# Interface replacements in a minibinder against a DNA alkylation repair enzyme

The target is a DNA alkylation repair enzyme from Bacteroidales.

Target sequence: MDTFNDMQLVKRRLFAMRNGIIADVLRRGGSPFRIIFGVNLPQLAEIADGFGYNADLAERLWQNCTTRESMLIAPMLYPRDEFTVELARRWVSEVPSAEVADVLCHRLLRHRPFAWELASELLGEESDMARYTGLRLMFNMLYQRPAETLEKAEKELARDCSLTSPVAAIMVAECRELL

Starting binder sequence: GIRETLLKLFKAYKPEEKERLGKEAEEILRKRGDKKSKKIIKSLRTALKTNDPFQVENLIGYLDM

All structures and binding effects described here come from computation rather than measurement.

## Contacts around the target's E174 and Y143

Replacing S with Y at binder position 43, in helix 3, is predicted to hurt binding severely. In the starting design, which is the first baseline, the small hydroxyl side chain of S43 hydrogen bonds to the target's E174. With tyrosine there, the binder cannot be placed reliably on the target. A bulky ring probably does not fit where serine sits, and S43 stays.

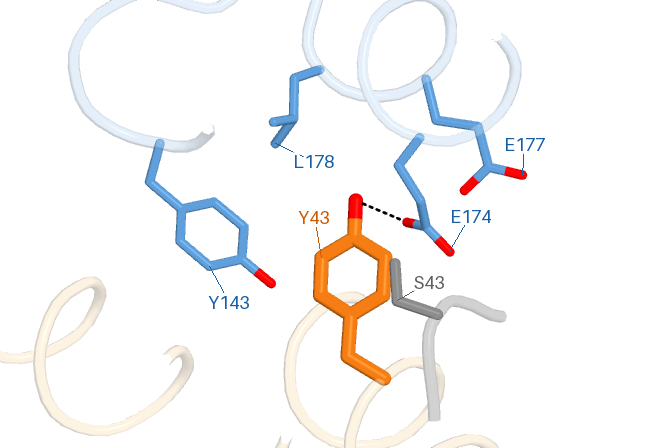
S to Y at binder position 43, with the old side chain in gray, the new one in orange, and the target's Y143, E174, E177 and L178 in blue. Here and below, any dashes link polar atoms that lie close in one sampled model; the text goes by what most predictions agree on, which may be fewer bonds.

Taken alone, N to F at position 58, in helix 4, is expected to make the binder hold the target far less tightly than the baseline does. The amide of N58 hydrogen bonds to the backbone of the target's F139. Phenylalanine is larger and cannot make that bond, either of which could explain why the variant has no dependable binding arrangement. The baseline is unchanged.

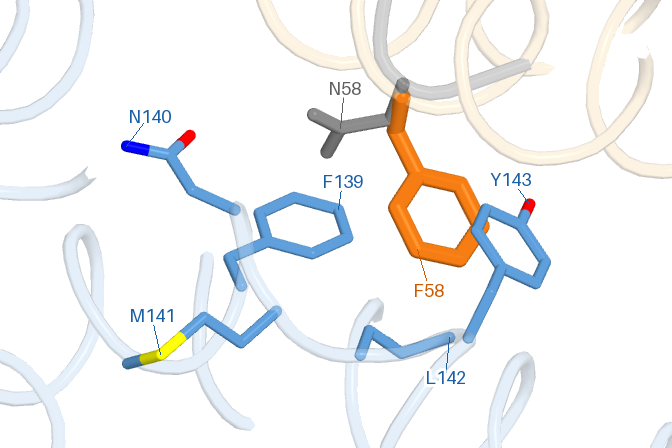
N to F at binder position 58, laid onto the earlier design's pose beside the target's F139, N140 and Y143.

The variant with L to W at position 59, also in helix 4, is predicted to be a stronger binder than the baseline. Both side chains rest against the target's Y143, and the broad indole may offer that ring more surface. Nearby, the binder's N58 gains a hydrogen bond to the target's R110 and contact with its N140.

There are losses too: binder K39 no longer pairs with target E174, binder E57 gives up its hydrogen bond to target H106, and binder M65 leaves target Y143. The W59 design becomes the baseline.

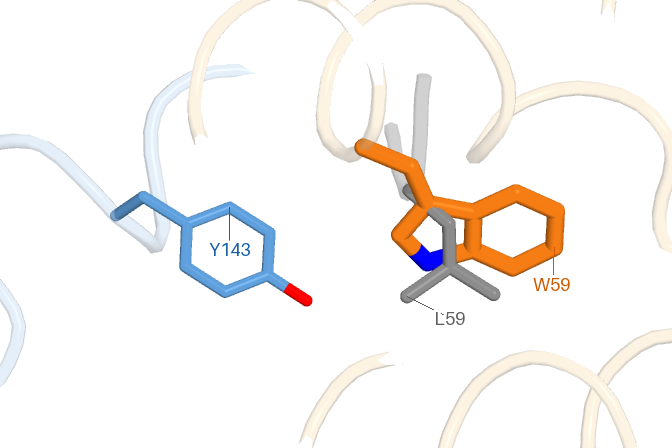
L to W at binder position 59, next to the target's Y143.

## Helix 4 between the target's H106 and its F139, I170 and E174 patch

Together, E to A at position 19, Q to F at position 55 and E to H at position 57 hurt predicted binding. Position 19, in helix 2, makes no lasting contact with the target in either form. In helix 4, Q55 lies against the target's F139, while F55 also reaches its I170 and E174. H57 sits against the target's H106, as E57 does.

Elsewhere, the binder's T50 and M65 gain contacts, but its F54 loses the target's V103 and its N58 loses the bond to the target's R110. The decline cannot be assigned to any one replacement, and the variant is set aside.

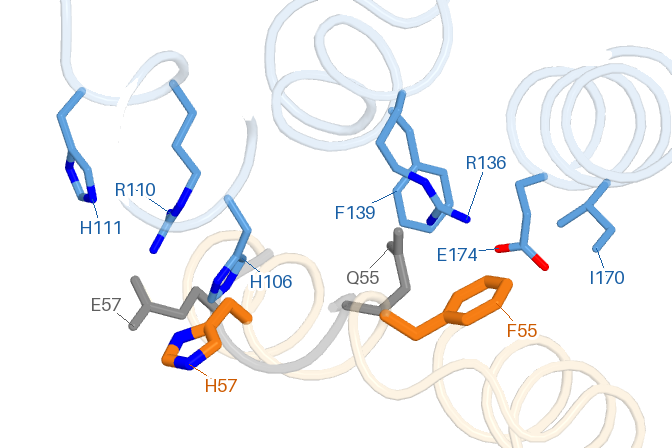
Q to F at binder position 55 and E to H at position 57, with target residues including H106, R110, F139, I170 and E174.

On its own, Q to F at position 55 gives a variant expected to bind much less tightly than the baseline. The ring again spans the target's F139, I170 and E174. Binder E57 gains a salt bridge to target R110 and binder M65 returns to target Y143, while N58 of the binder loses its bond to R110. That loss may contribute, but the contacts do not account for so large a drop. The baseline keeps Q55.

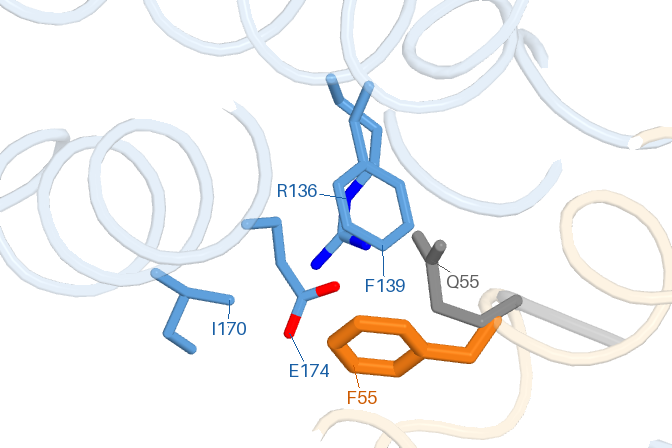
Q to F at binder position 55, among the target's R136, F139, I170 and E174.

Built from the same baseline, a variant with Q to Y at position 55, W to L at position 59 and Y to R at position 62 is computed to be the weaker binder. Y55 covers the same patch as phenylalanine, and its hydroxyl adds a hydrogen bond to the target's E174. L59 only grazes that glutamate, whereas W59 lies on the target's Y143. Farther along helix 4, R62 exchanges tyrosine's contact with Y143 for a salt bridge to E174 and remains against the target's L178.

The binder's N58 also loses its contacts with the target's R110 and N140. Reduced aromatic packing on Y143 may outweigh the new polar bonds, although these effects are not separated. The baseline stands.

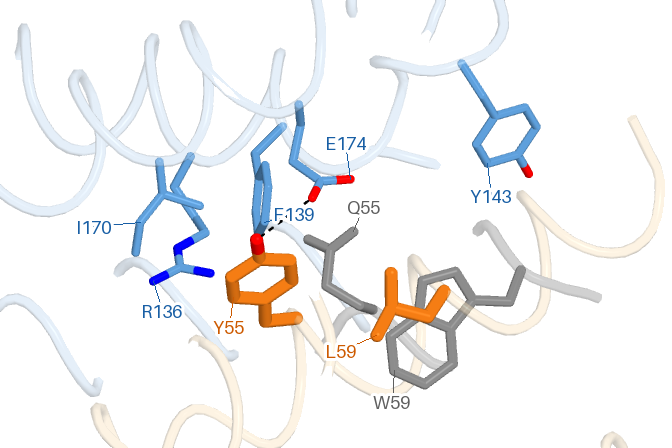
Q to Y at binder position 55 and W to L at position 59, with the target's R136, F139, Y143, I170 and E174.

The single change of E to H at position 57 is predicted to hurt binding greatly. Either residue lies against the target's H106, so the contact differences are elsewhere. Binder T46 leaves target I170, binder F54 leaves target L41, and binder N58 loses its bond to target R110, although binder M65 regains target Y143. These scattered changes suggest a small shift in how the binder sits. The variant is not adopted.

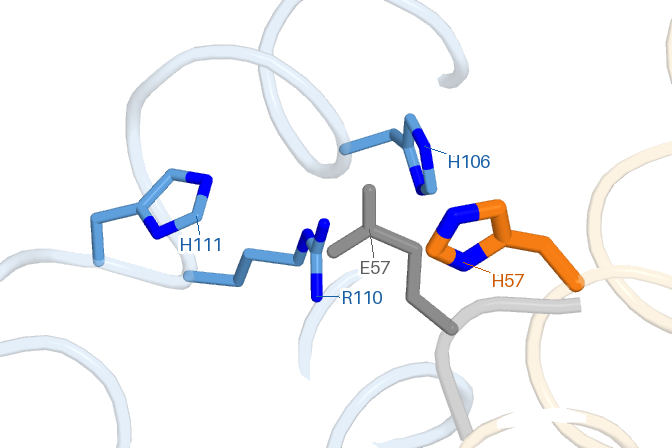
E to H at binder position 57, near the target's H106, R110 and H111.

Taken alone, Q to L at position 55 is expected to give far looser binding than the baseline. Like the aromatic residues, leucine extends from the target's F139 to its I170 and E174. The binder's K11, T50 and N58 pick up contacts, while its T46 loses I170 and N58 again loses the target's R110. Covering this patch with a nonpolar side chain is apparently not sufficient, and Q55 remains in the baseline.

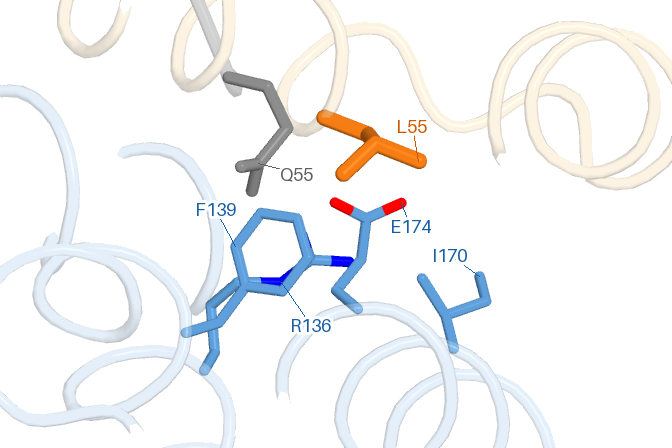
Q to L at binder position 55, among the target's R136, F139, I170 and E174.

A variant combining Y to N at position 13, I to L at position 40 and E to K at position 57 is modelled as much the weaker binder. In the baseline, the loop residue Y13 just brushes the target's N40, I40 in helix 3 just brushes the target's Y143, and E57 lies against the target's H106. The variant yields no trustworthy complex. Repulsion between the new lysine and the target's R110 is plausible, but the other replacements could also be responsible. None is kept.

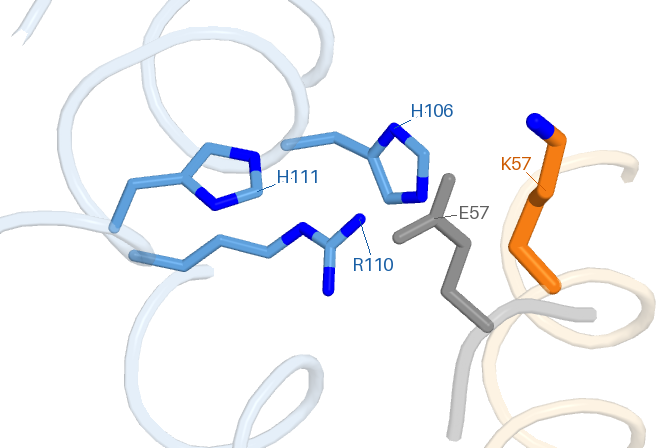
E to K at binder position 57, near the target's H106, R110 and H111.

The combination of Q to F at position 55, E to H at position 57 and W to L at position 59 helps predicted binding. F55 extends glutamine's contact with the target's F139 to its I170 and E174, H57 stays against the target's H106, and L59 touches the target's Y143 more lightly than tryptophan does. The binder's N58 loses contacts with the target's R110, N140 and Y143, so loss of the R110 bond cannot by itself explain the earlier declines.

F55 and H57 are each strongly unfavorable when introduced singly beside W59, and the pair is also unfavorable with W59 and A19. A reasonable inference is that these helix 4 positions are coupled, with the smaller leucine letting the two rings settle. This variant becomes the baseline, carrying F55, H57 and the original L59.

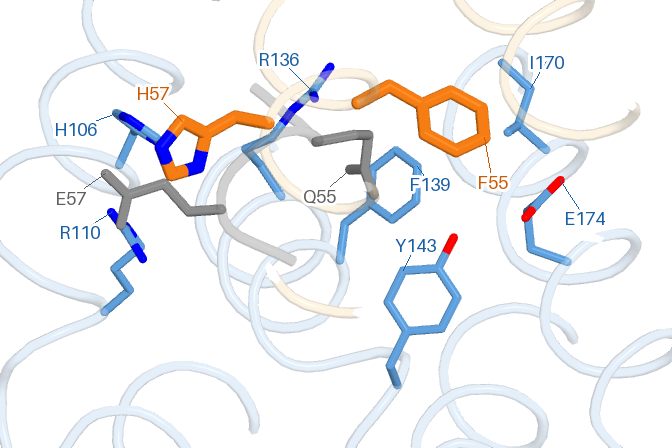
Q to F at binder position 55 and E to H at position 57, with target residues including H106, F139, Y143, I170 and E174.

## The binder's C terminus at the target's Y143 and Q144

By itself, M to Q at position 65 gives a variant expected to bind more tightly than the baseline. Methionine, the binder's terminal loop residue, simply leans on the target's Y143. Glutamine has a similar reach, but its amide hydrogen bonds to the backbone of Y143 and to the target's Q144. These bonds probably anchor the end of the chain, and Q65 joins the baseline.

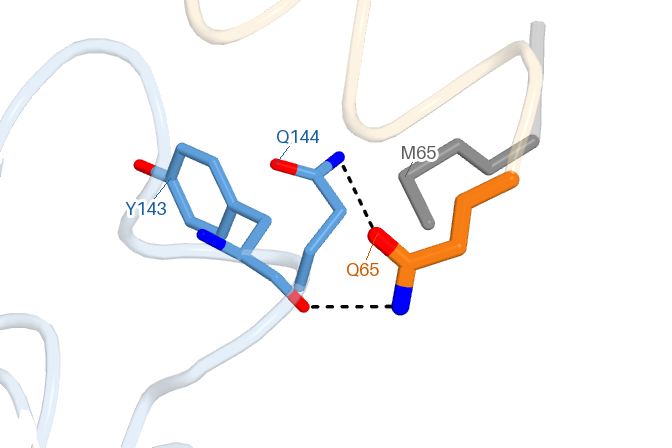
M to Q at binder position 65, beside the target's Y143 and Q144.

The variant with Q to R at position 65, built from this new baseline, is predicted to be the weaker binder. Arginine makes only glancing contact with the target's Y143 and Q144 and keeps neither hydrogen bond. The binder's L59 also loses contact with Y143. The site seems to suit a neutral amide better than a long, charged side chain, so Q65 stays.

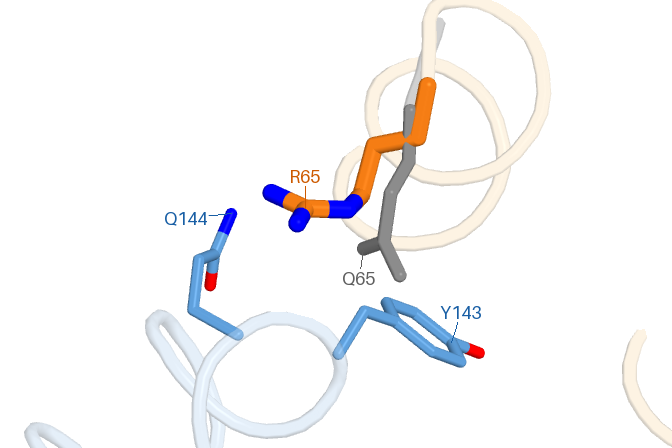
Q to R at binder position 65, beside the target's Y143 and Q144.

## Salt bridges and aromatic contacts across the interface

Changing K to H at position 39, D to S at position 52 and N to F at position 58 is computed to hurt binding severely. In the baseline, K39 of helix 3 forms salt bridges with the target's E174 and E177 and lies along its L178. The binder's loop residue D52 pairs with the target's R136, and its N58 hydrogen bonds to the target's F139 backbone and N140 while touching Y143.

No reliable placement emerges for the variant. It removes complementary charges, but F58 alone has a similar effect on the starting design, so the cost of the other two replacements is unknown. The baseline is retained.

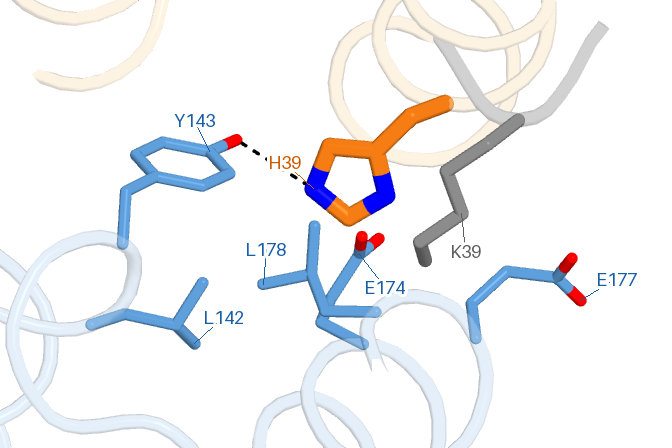
K to H at binder position 39, with target residues including Y143, E174, E177 and L178.

Taken alone, Y to W at position 62 is expected to make binding less tight than in the baseline. Both rings lie against the target's Y143 and L178, but with tryptophan the binder's Q65 loses its hydrogen bond to the target's Q144. The larger ring may disturb the neighboring chain end without gaining a partner of its own. Y62 is kept.

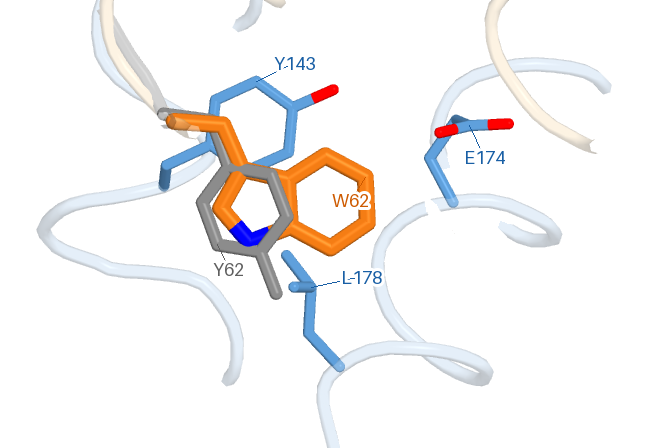
Y to W at binder position 62, with the target's Y143, E174 and L178.

The variant with F to K at position 10, in helix 1, is predicted to be a far weaker binder than the baseline. F10 rests against the target's H106, which lysine scarcely contacts. A flexible, charged chain is probably a poor substitute for a flat ring against the imidazole, and F10 is kept.

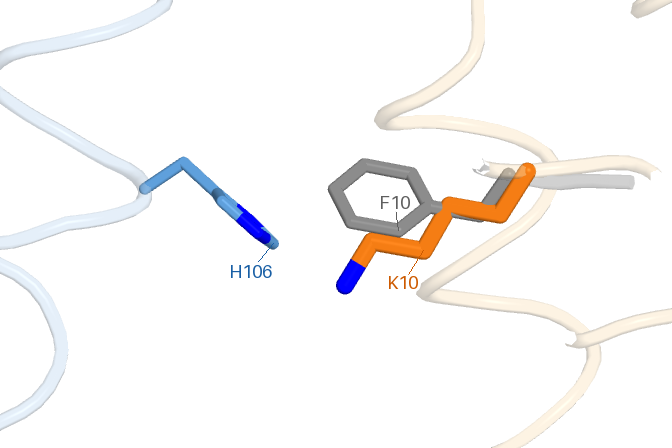
F to K at binder position 10, beside the target's H106.

## The complete interface

The best design carries Q to F at position 55, E to H at position 57 and M to Q at position 65. Its predicted binding is far better than that of the starting design, and its interface is modelled with confidence.

Final binder sequence: GIRETLLKLFKAYKPEEKERLGKEAEEILRKRGDKKSKKIIKSLRTALKTNDPFFVHNLIGYLDQ

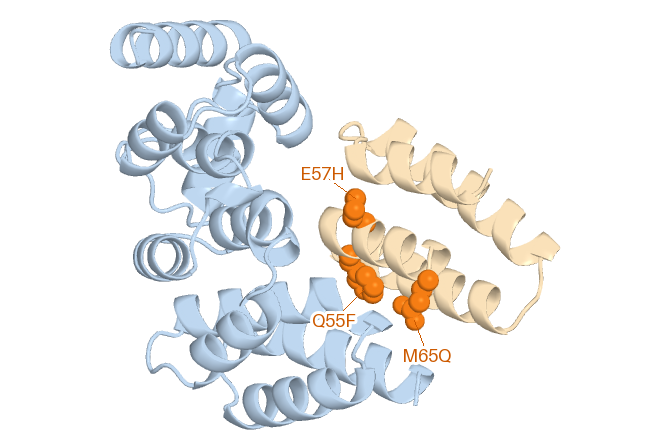
The whole final complex, with the target in pale blue, the binder in pale orange and the side chains that differ from the start as orange spheres.

The predictions favor a binder whose helix 4 carries most of the interface through rings of moderate size. The binder's F54 and H57, joined by F10 from helix 1, gather around the target's H106, and F54 also meets the target's L41, D102 and V103. Binder F55 covers target F139, I170 and E174, while binder L59 and Y62 lie against target Y143. F55, H57 and L59 are favored as a set, whereas W59 is favored alongside Q55 and E57.

Around this packing, the favored design has a small hydroxyl at position 43 for the target's E174, an amide at position 58 for its F139 backbone and N140, and an amide at position 65 for its Y143 backbone and Q144. It also retains lysines at positions 39 and 42 facing the target's acidic E174 and E177 patch, and aspartate at position 52 facing its R136, although no variant isolates the value of these charges.

The predictions argue against bulky rings at positions 43 and 58, lysine at position 10, tryptophan at position 62 and arginine at position 65. They also disfavor combining W59 with F55, L55 or H57, so replacements on this face of helix 4 are best judged together with their neighbors.